# A nanobody against Streptomyces PqqD

The target is coenzyme PQQ synthesis protein D (PqqD) from Streptomyces. Its modelled binding site comprises an exposed strand edge, a groove between helices and a neighboring loop.

Target sequence: MNLELPGHVSVTHTDDGGVLLDESTGEYWEINQSGAAVLRMLLEGASEQEAAQALIADLRPGEISPEGAVADIRELLAQLRAAELVVTS

Starting nanobody: QVQLVESGGGLVQAGGSLRLSCAASGFTSDRYIMAWFRRAPGKEREFVAAIDWRDGSTQYTDSVKGRFTISRDHAKNTVSLQMNSLRPEDTAVYYCARRKILGFQPAGEPLDYWGQGTRVTVSA

Predicted complex (target, then binder):
């Protein structure tokens, strides 16, 4: 997918995940380690399915179903879009 | 705002049973995990059990398998922990937690939500 950060949005990685900063407003958001890893994969061009497989591999067995992982990724994307922190082409 | 309220703790003799309940309110999504953690005196908080709110899949730490059962009630927005065959080593403050696997929140809001805890004491 063609996911991008707008030019005024930056991401800083932390031990606990990451911080997304909207440099135009000074507002910022926190994202956990799993969310940051998924976001990084999607920004690098991975599909939702590829990101879901990576997420499942990082969790305890049975913690999330494949369908649940895809649904969670789509919800994360919807939240990021609603906050105007990502765009798609 | 999300609020979690635990109940059902108390004093019980070894071999006895207790049922903990956690009432949850303030939802924007049904994609989350409800979990129980516990903290014994002088120890770090440890995972006990979890349930996926939507699909009902469960996980348990090894020391409670076969004795504890986590369940959910969509109509009441509650998660429960049935604790049977209790042992003195189960003595702890038990915490209900709600988390998203992919957490994303404005600064200043918690990524995970925790209840205040309910004390369980198991006497020999």
């Amino acid at each position: 997918m063609n996911l991008e950060l707008p030019g005024h949005v930056s991401v800083t990685h932390t031990d606990d995940g990451g911080v997304l900063l909207d440099e135009s407003t000074g507002e910022y958001w926190e994202i956990n380690q799993s969310g940051a890893a998924v976001l990084r994969m999607l920004l690098e061009g991975a599909s939702e399915q590829e990101a879901a497989q990576a997420l499942i591999a990082d969790l305890r067995p049975g913690e999330i179903s494949p369908e649940g992982a895809v649904a969670d990724i789509r919800e994360l994307l919807a939240q990021l879009r609603a906050a105007e922190l990502v765009v798609t082409s | 705002q999300v609020q979690l309220v635990e109940s059902g703790g108390g004093l019980v003799q070894a071999g006895g049973s207790l049922r903990l309940s956690c009432a949850a309110s303030g939802f924007t999504s049904d994609r989350y995990i409800m979990a129980w953690f516990r903290r014994a005196p002088g120890k770090e908080r440890e995972f006990v059990a979890a349930i996926d709110w939507r699909d009902g899949s469960t996980q348990y730490t090894d020391s409670v398998k076969g004795r504890f059962t986590i369940s959910r009630d969509h109509a009441k927005n509650t998660v429960s922990l049935q604790m049977n065959s209790l042992r003195p080593e189960d003595t702890a403050v038990y915490y209900c937690a709600r988390r998203k696997i992919l957490g994303f929140q404005p600064a200043g809001e918690p990524l995970d939500y925790w209840g205040q805890g309910t004390r369980v004491t198991v006497s020999a």

All structures and shifts in binding here come from computation, not experiment. Each round modifies the template, meaning the best design so far. Numbering is sequential along each chain, and residues belong to the nanobody unless marked as the target's.

## The interface rim

What do R31S and K100Q do, when R31 contacts target G68, A71 and E75 and forms a salt bridge with target D72, while K100 forms one with target E75?

Predicted binding holds steady, and the template stays. S31 hydrogen-bonds to target D72, and the Q100 backbone to target N32. The salt bridges may be dispensable, or the new bonds may compensate.

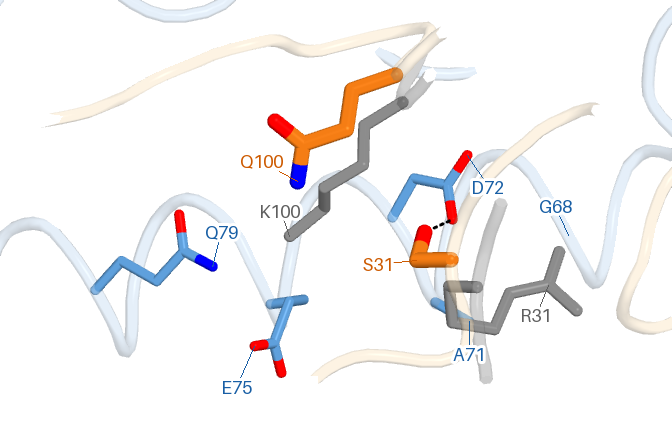
R31S and K100Q near target D72 and E75, with old side chains gray, new ones orange and target residues blue. Each close-up shows one of several predicted models, with close polar atoms joined by dashes; the description keeps to bonds found in a majority of the models.

What follows from Q59Y and A107P, where Q59 grazes target P61, G62 and E63, and A107 rests on target Y28 with a backbone hydrogen bond?

The pair leaves predicted binding much the same and is set aside. Y59 lies against target G62 and E63. P107 still touches target Y28, but proline cannot donate the backbone bond, so gains and losses may cancel.

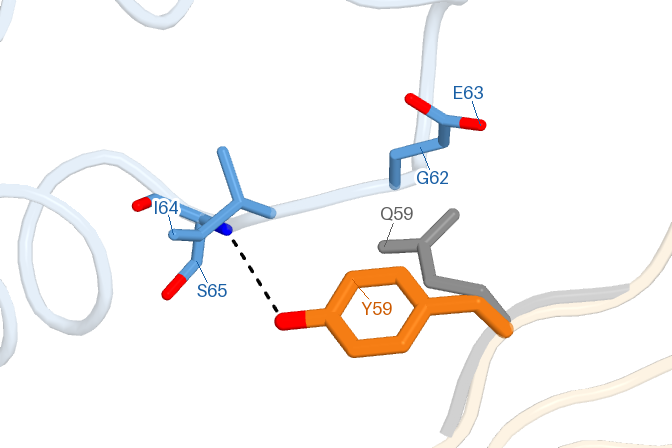
Q59Y near target G62 and E63, with the old binder overlaid on the new pose.

## CDR3 along the strand and groove

L111 leans on target N32, so how does L111W fare?

It is predicted to diminish binding greatly and is dropped. The variant cannot be placed reliably, so crowding by the larger tryptophan is only a guess.

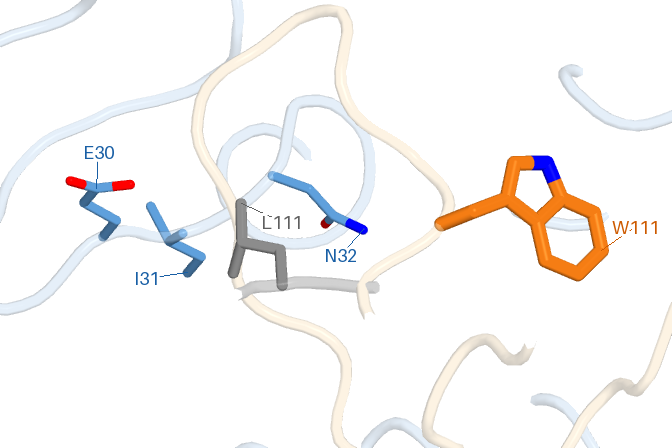
L111W overlaid on the earlier pose, beside target E30, I31 and N32.

What happens with G103V, where glycine hydrogen-bonds to target N32 through its backbone?

Little change in binding is predicted, so glycine stays. Valine preserves those bonds and touches target N32, while A107 reaches target E30 and L102 loses target G35 and V38. A compact side chain seems to fit with some adjustment.

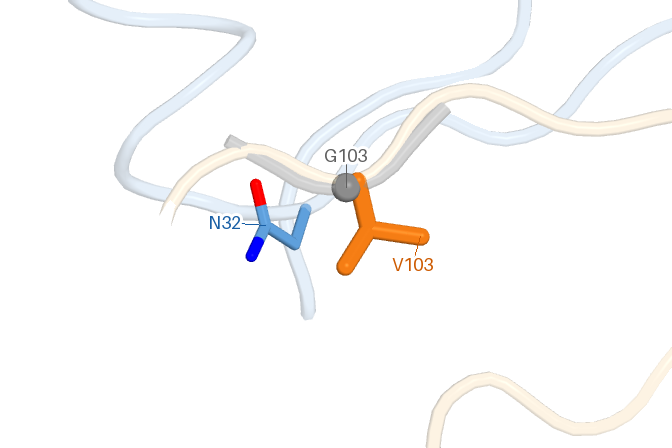
G103V beside target N32.

L102 sits among target S34, G35, V38, L55, D72, I73 and L76. What does L102H do?

Histidine is predicted to diminish binding, and leucine remains. No dependable pose emerges, but a polar ring plausibly suits this largely hydrophobic pocket poorly.

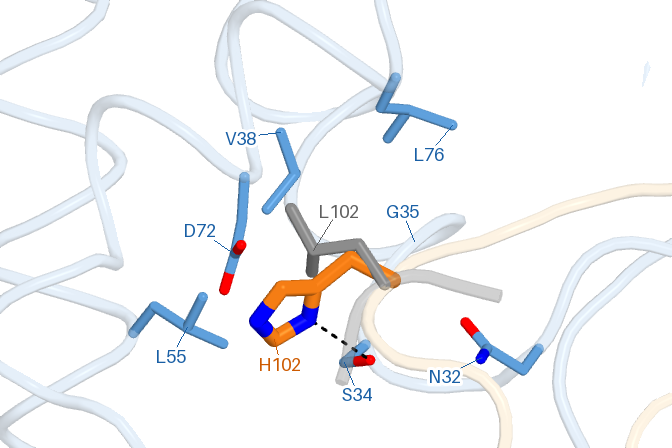
L102H among target G35, V38, L55 and L76.

## CDR1 and CDR2 at the loop and helix

How does D55E affect a position that only brushes target S65?

The substitution is predicted to boost binding and enters the template. E55 hydrogen-bonds to target S65, probably because the extra methylene brings its carboxylate within reach. The K100 backbone also gains a bond to target N32.

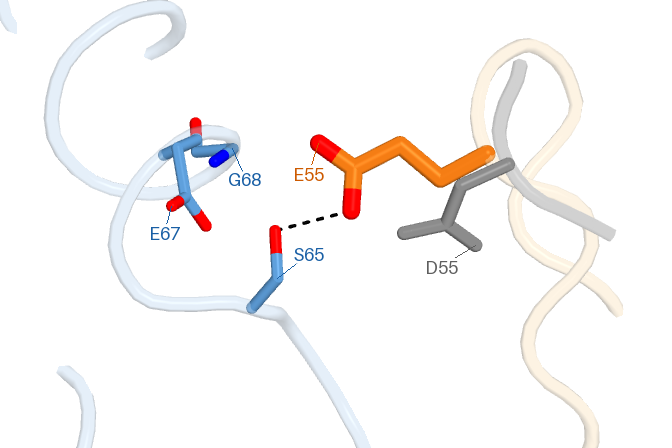
D55E near target S65, E67 and G68.

S29 hydrogen-bonds to target E75. What comes of S29R?

Diminished binding is predicted, so serine stays. Despite its opposite charge, arginine scarcely reaches target E75, while the binder's D30 now lies near that glutamate. The lost bond and charge repulsion may both contribute.

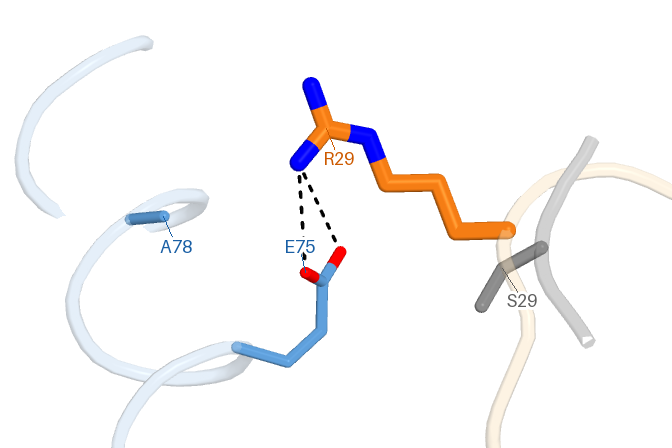
S29R near target E75 and A78.

What does D52N do at a position with no consistent target contact?

It is predicted to boost binding and is carried forward. N52, E55 and S57 gain hydrogen bonds to the backbone of target E63, S65 and G62, respectively. Replacing a negative charge with an amide that can donate hydrogen bonds probably helps CDR2 settle against this loop.

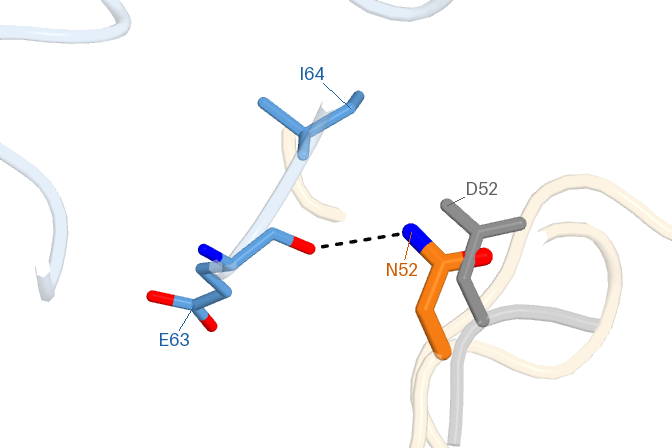
D52N beside target E63 and I64.

R31 now lies against target A71, D72 and E75, forming salt bridges with both acids. How does R31F compare?

Predicted binding is about level, and arginine stays. Phenylalanine covers the same residues without salt bridges, K100 loses its own to target E75, and E55 bonds to the backbone of target G68. Charge pairing here appears to add little.

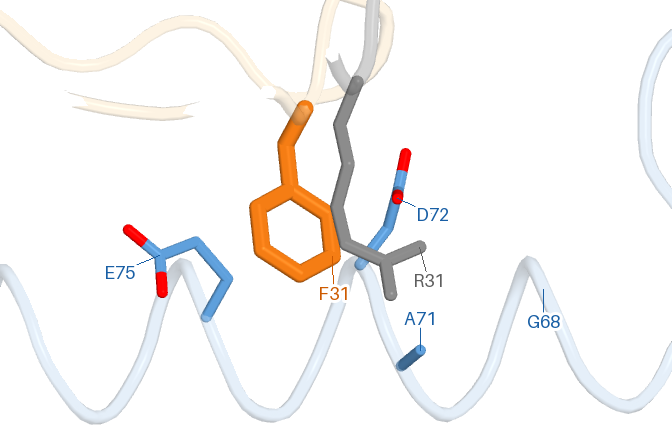
R31F against target A71, D72 and E75.

## The groove and its borders

I101 touches target L55, L59 and I64, while F104 nestles among target W29, I31, L76, Q79, L80 and L85. What do I101T and F104H do together?

They are predicted to diminish binding sharply, and neither is kept. T101 hydrogen-bonds to target D72 and H104 to target Q79, but their contacts with target L55, I64, I31, L80 and L85 disappear. Polar bonds probably cannot repay the lost hydrophobic burial, though neither substitution can be blamed alone.

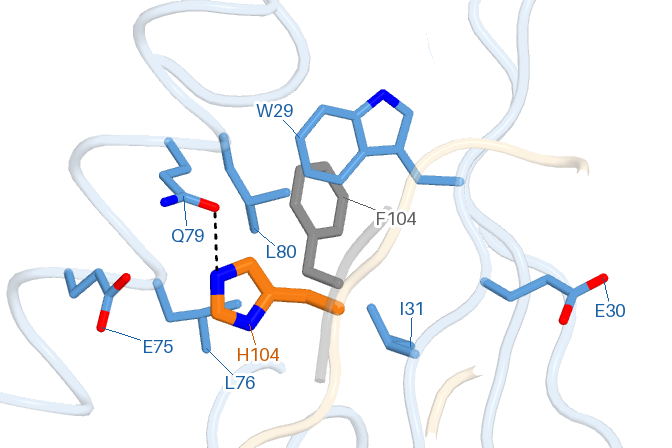
F104H among target W29, I31, L76, Q79 and L80.

What does R31S do by itself, with arginine paired to target D72 and E75?

Binding is predicted to stay about the same, and the template is unchanged. S31 hydrogen-bonds to target E75, while R54 bonds to the backbone of target G68 and pairs with target D72, perhaps standing in for the missing arginine.

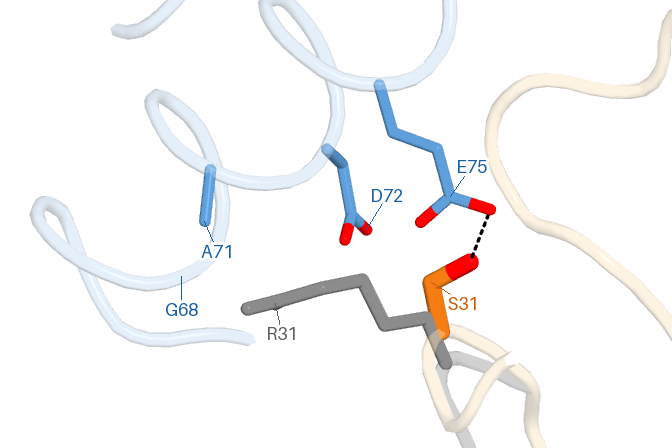
R31S near target G68, D72 and E75.

N52 hydrogen-bonds to the backbone of target E63. What is the effect of N52Y?

Greatly diminished binding is predicted, so asparagine remains. Tyrosine touches target I64 but loses that bond, and E55 and S57 lose theirs to the backbone of target S65 and G62. The bulky ring probably disrupts CDR2's close fit.

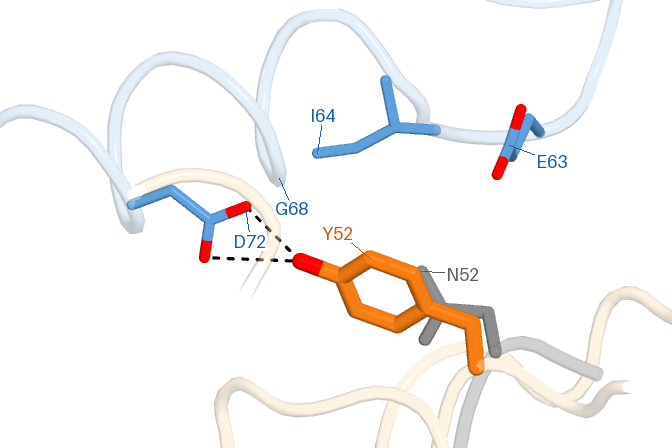
N52Y near target E63 and I64.

Given glycine's backbone bonds to target N32, how does G103P fare?

Predicted binding hardly moves, and glycine is retained. Proline rests on target N32 without those bonds, L102 loses target G35 and V38, and F104 gains target A83. These contacts do not readily explain the tolerance.

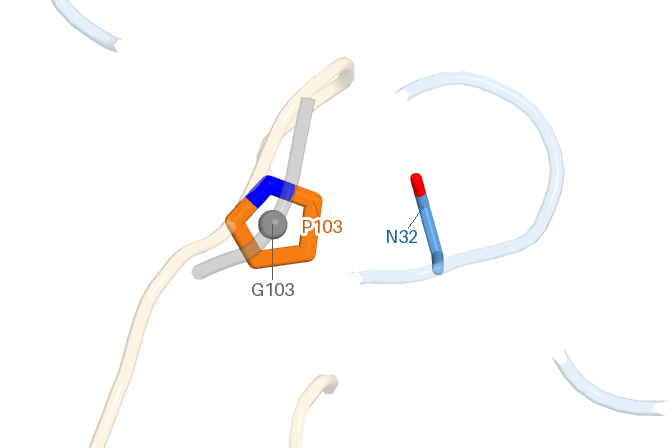
G103P beside target N32.

## Between the target's loop and strand

I33 skims target E63, while K100 pairs with target E75 and bonds through its backbone to target N32. What results from I33V with K100L?

Together they are predicted to boost binding, and both join the template. V33 settles against target E63, and L100 keeps the backbone bond without the salt bridge. Q59 gains contacts with target G62 and E63, while I101 loses target L59. A closer fit at the loop may be responsible, but neither substitution is tested alone.

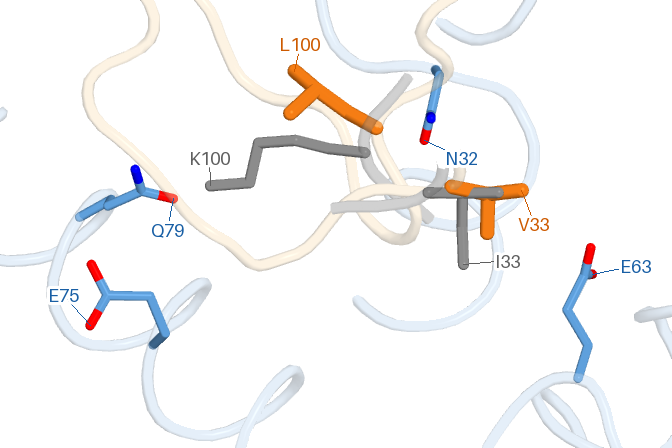
I33V and K100L with target N32, E63 and E75.

What about R31K with G103R, when R31 touches target A71 and E75 and pairs with target D72, and G103 bonds to target N32?

This combination is predicted to diminish binding severely and is discarded. K31 loses the salt bridge. R103 forms one with target E30, yet V33 and S57 lose contacts with target E63 and G62, respectively. Since position 31 tolerates other replacements, the long R103 is the likelier cause, though this round cannot separate them.

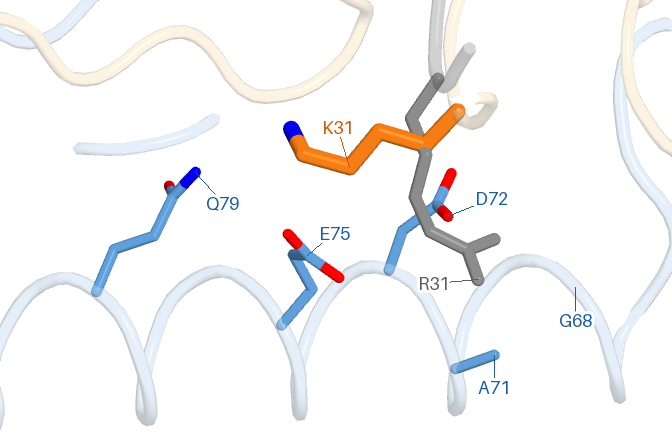
R31K near target A71, D72 and E75.

How does G103Y alone affect that backbone pairing with target N32, and binding overall?

Tyrosine is predicted to diminish binding greatly, so glycine stays. The pairing survives, and the ring lies over target E30, I31 and N32. L102 loses target G35 and V38, but it also does so with the tolerated valine and proline. Bulk is thus a likelier explanation than those lost contacts.

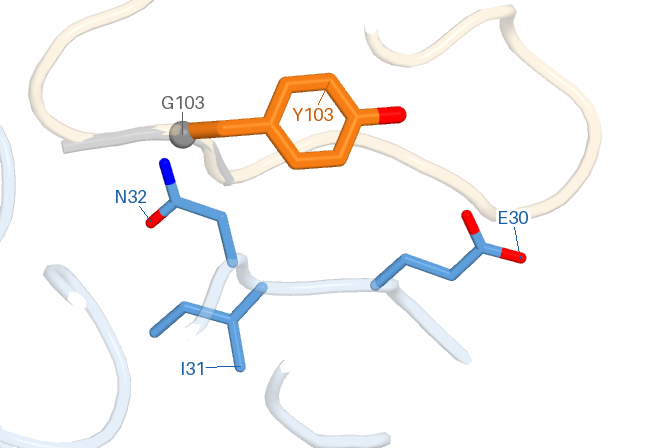
G103Y beside target E30, I31 and N32.

Q59 now rests on target R60 and E63 and hydrogen-bonds to the backbone of target G62. What does Q59Y do here?

It is predicted to diminish binding and is not kept. Tyrosine touches target R60 and P61 but forfeits the hydrogen bond. Glutamine lacks that bond in the starting design, which may explain the earlier neutral result, although A107P complicates the comparison.

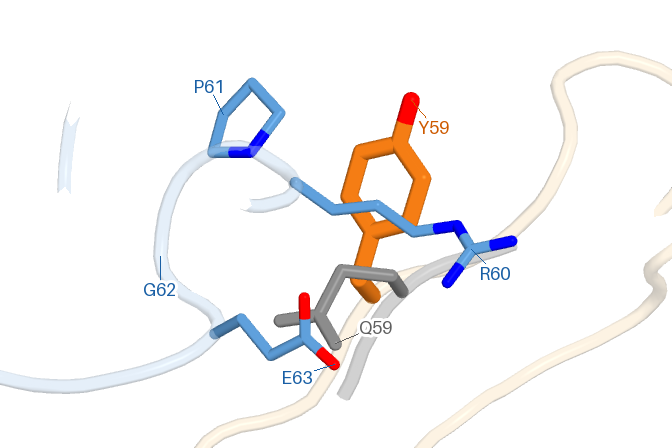
Q59Y beside target R60, P61, G62 and E63.

## The whole interface

The best design carries I33V, D52N, D55E and K100L, which together are predicted to boost binding greatly over the start. Its interface is modelled with confidence.

Final sequence: QVQLVESGGGLVQAGGSLRLSCAASGFTSDRYVMAWFRRAPGKEREFVAAINWREGSTQYTDSVKGRFTISRDHAKNTVSLQMNSLRPEDTAVYYCARRLILGFQPAGEPLDYWGQGTRVTVSA

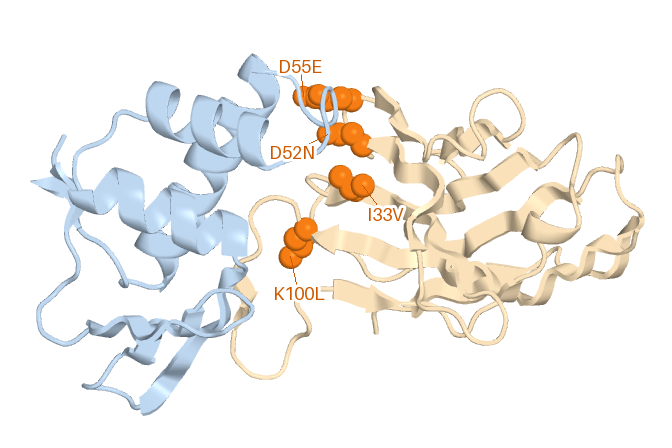
The final complex, with the target pale blue, the binder pale orange and substituted side chains as orange spheres.

The predictions favor hydrophobic side chains at I101, L102 and F104 to fill the target's groove, with the backbones of G103, Q105 and A107 pairing along its strand. At the target's loop, they favor polar side chains that reach its backbone: an amide at 52, glutamate at 55, serine at 57 and glutamine at 59. Salt bridges from positions 31 and 100 appear optional.

They disfavor polar replacements in the groove, arginine at 29, tyrosine at 59 once glutamine is bonded there, and very bulky side chains at 52, 103 and 111.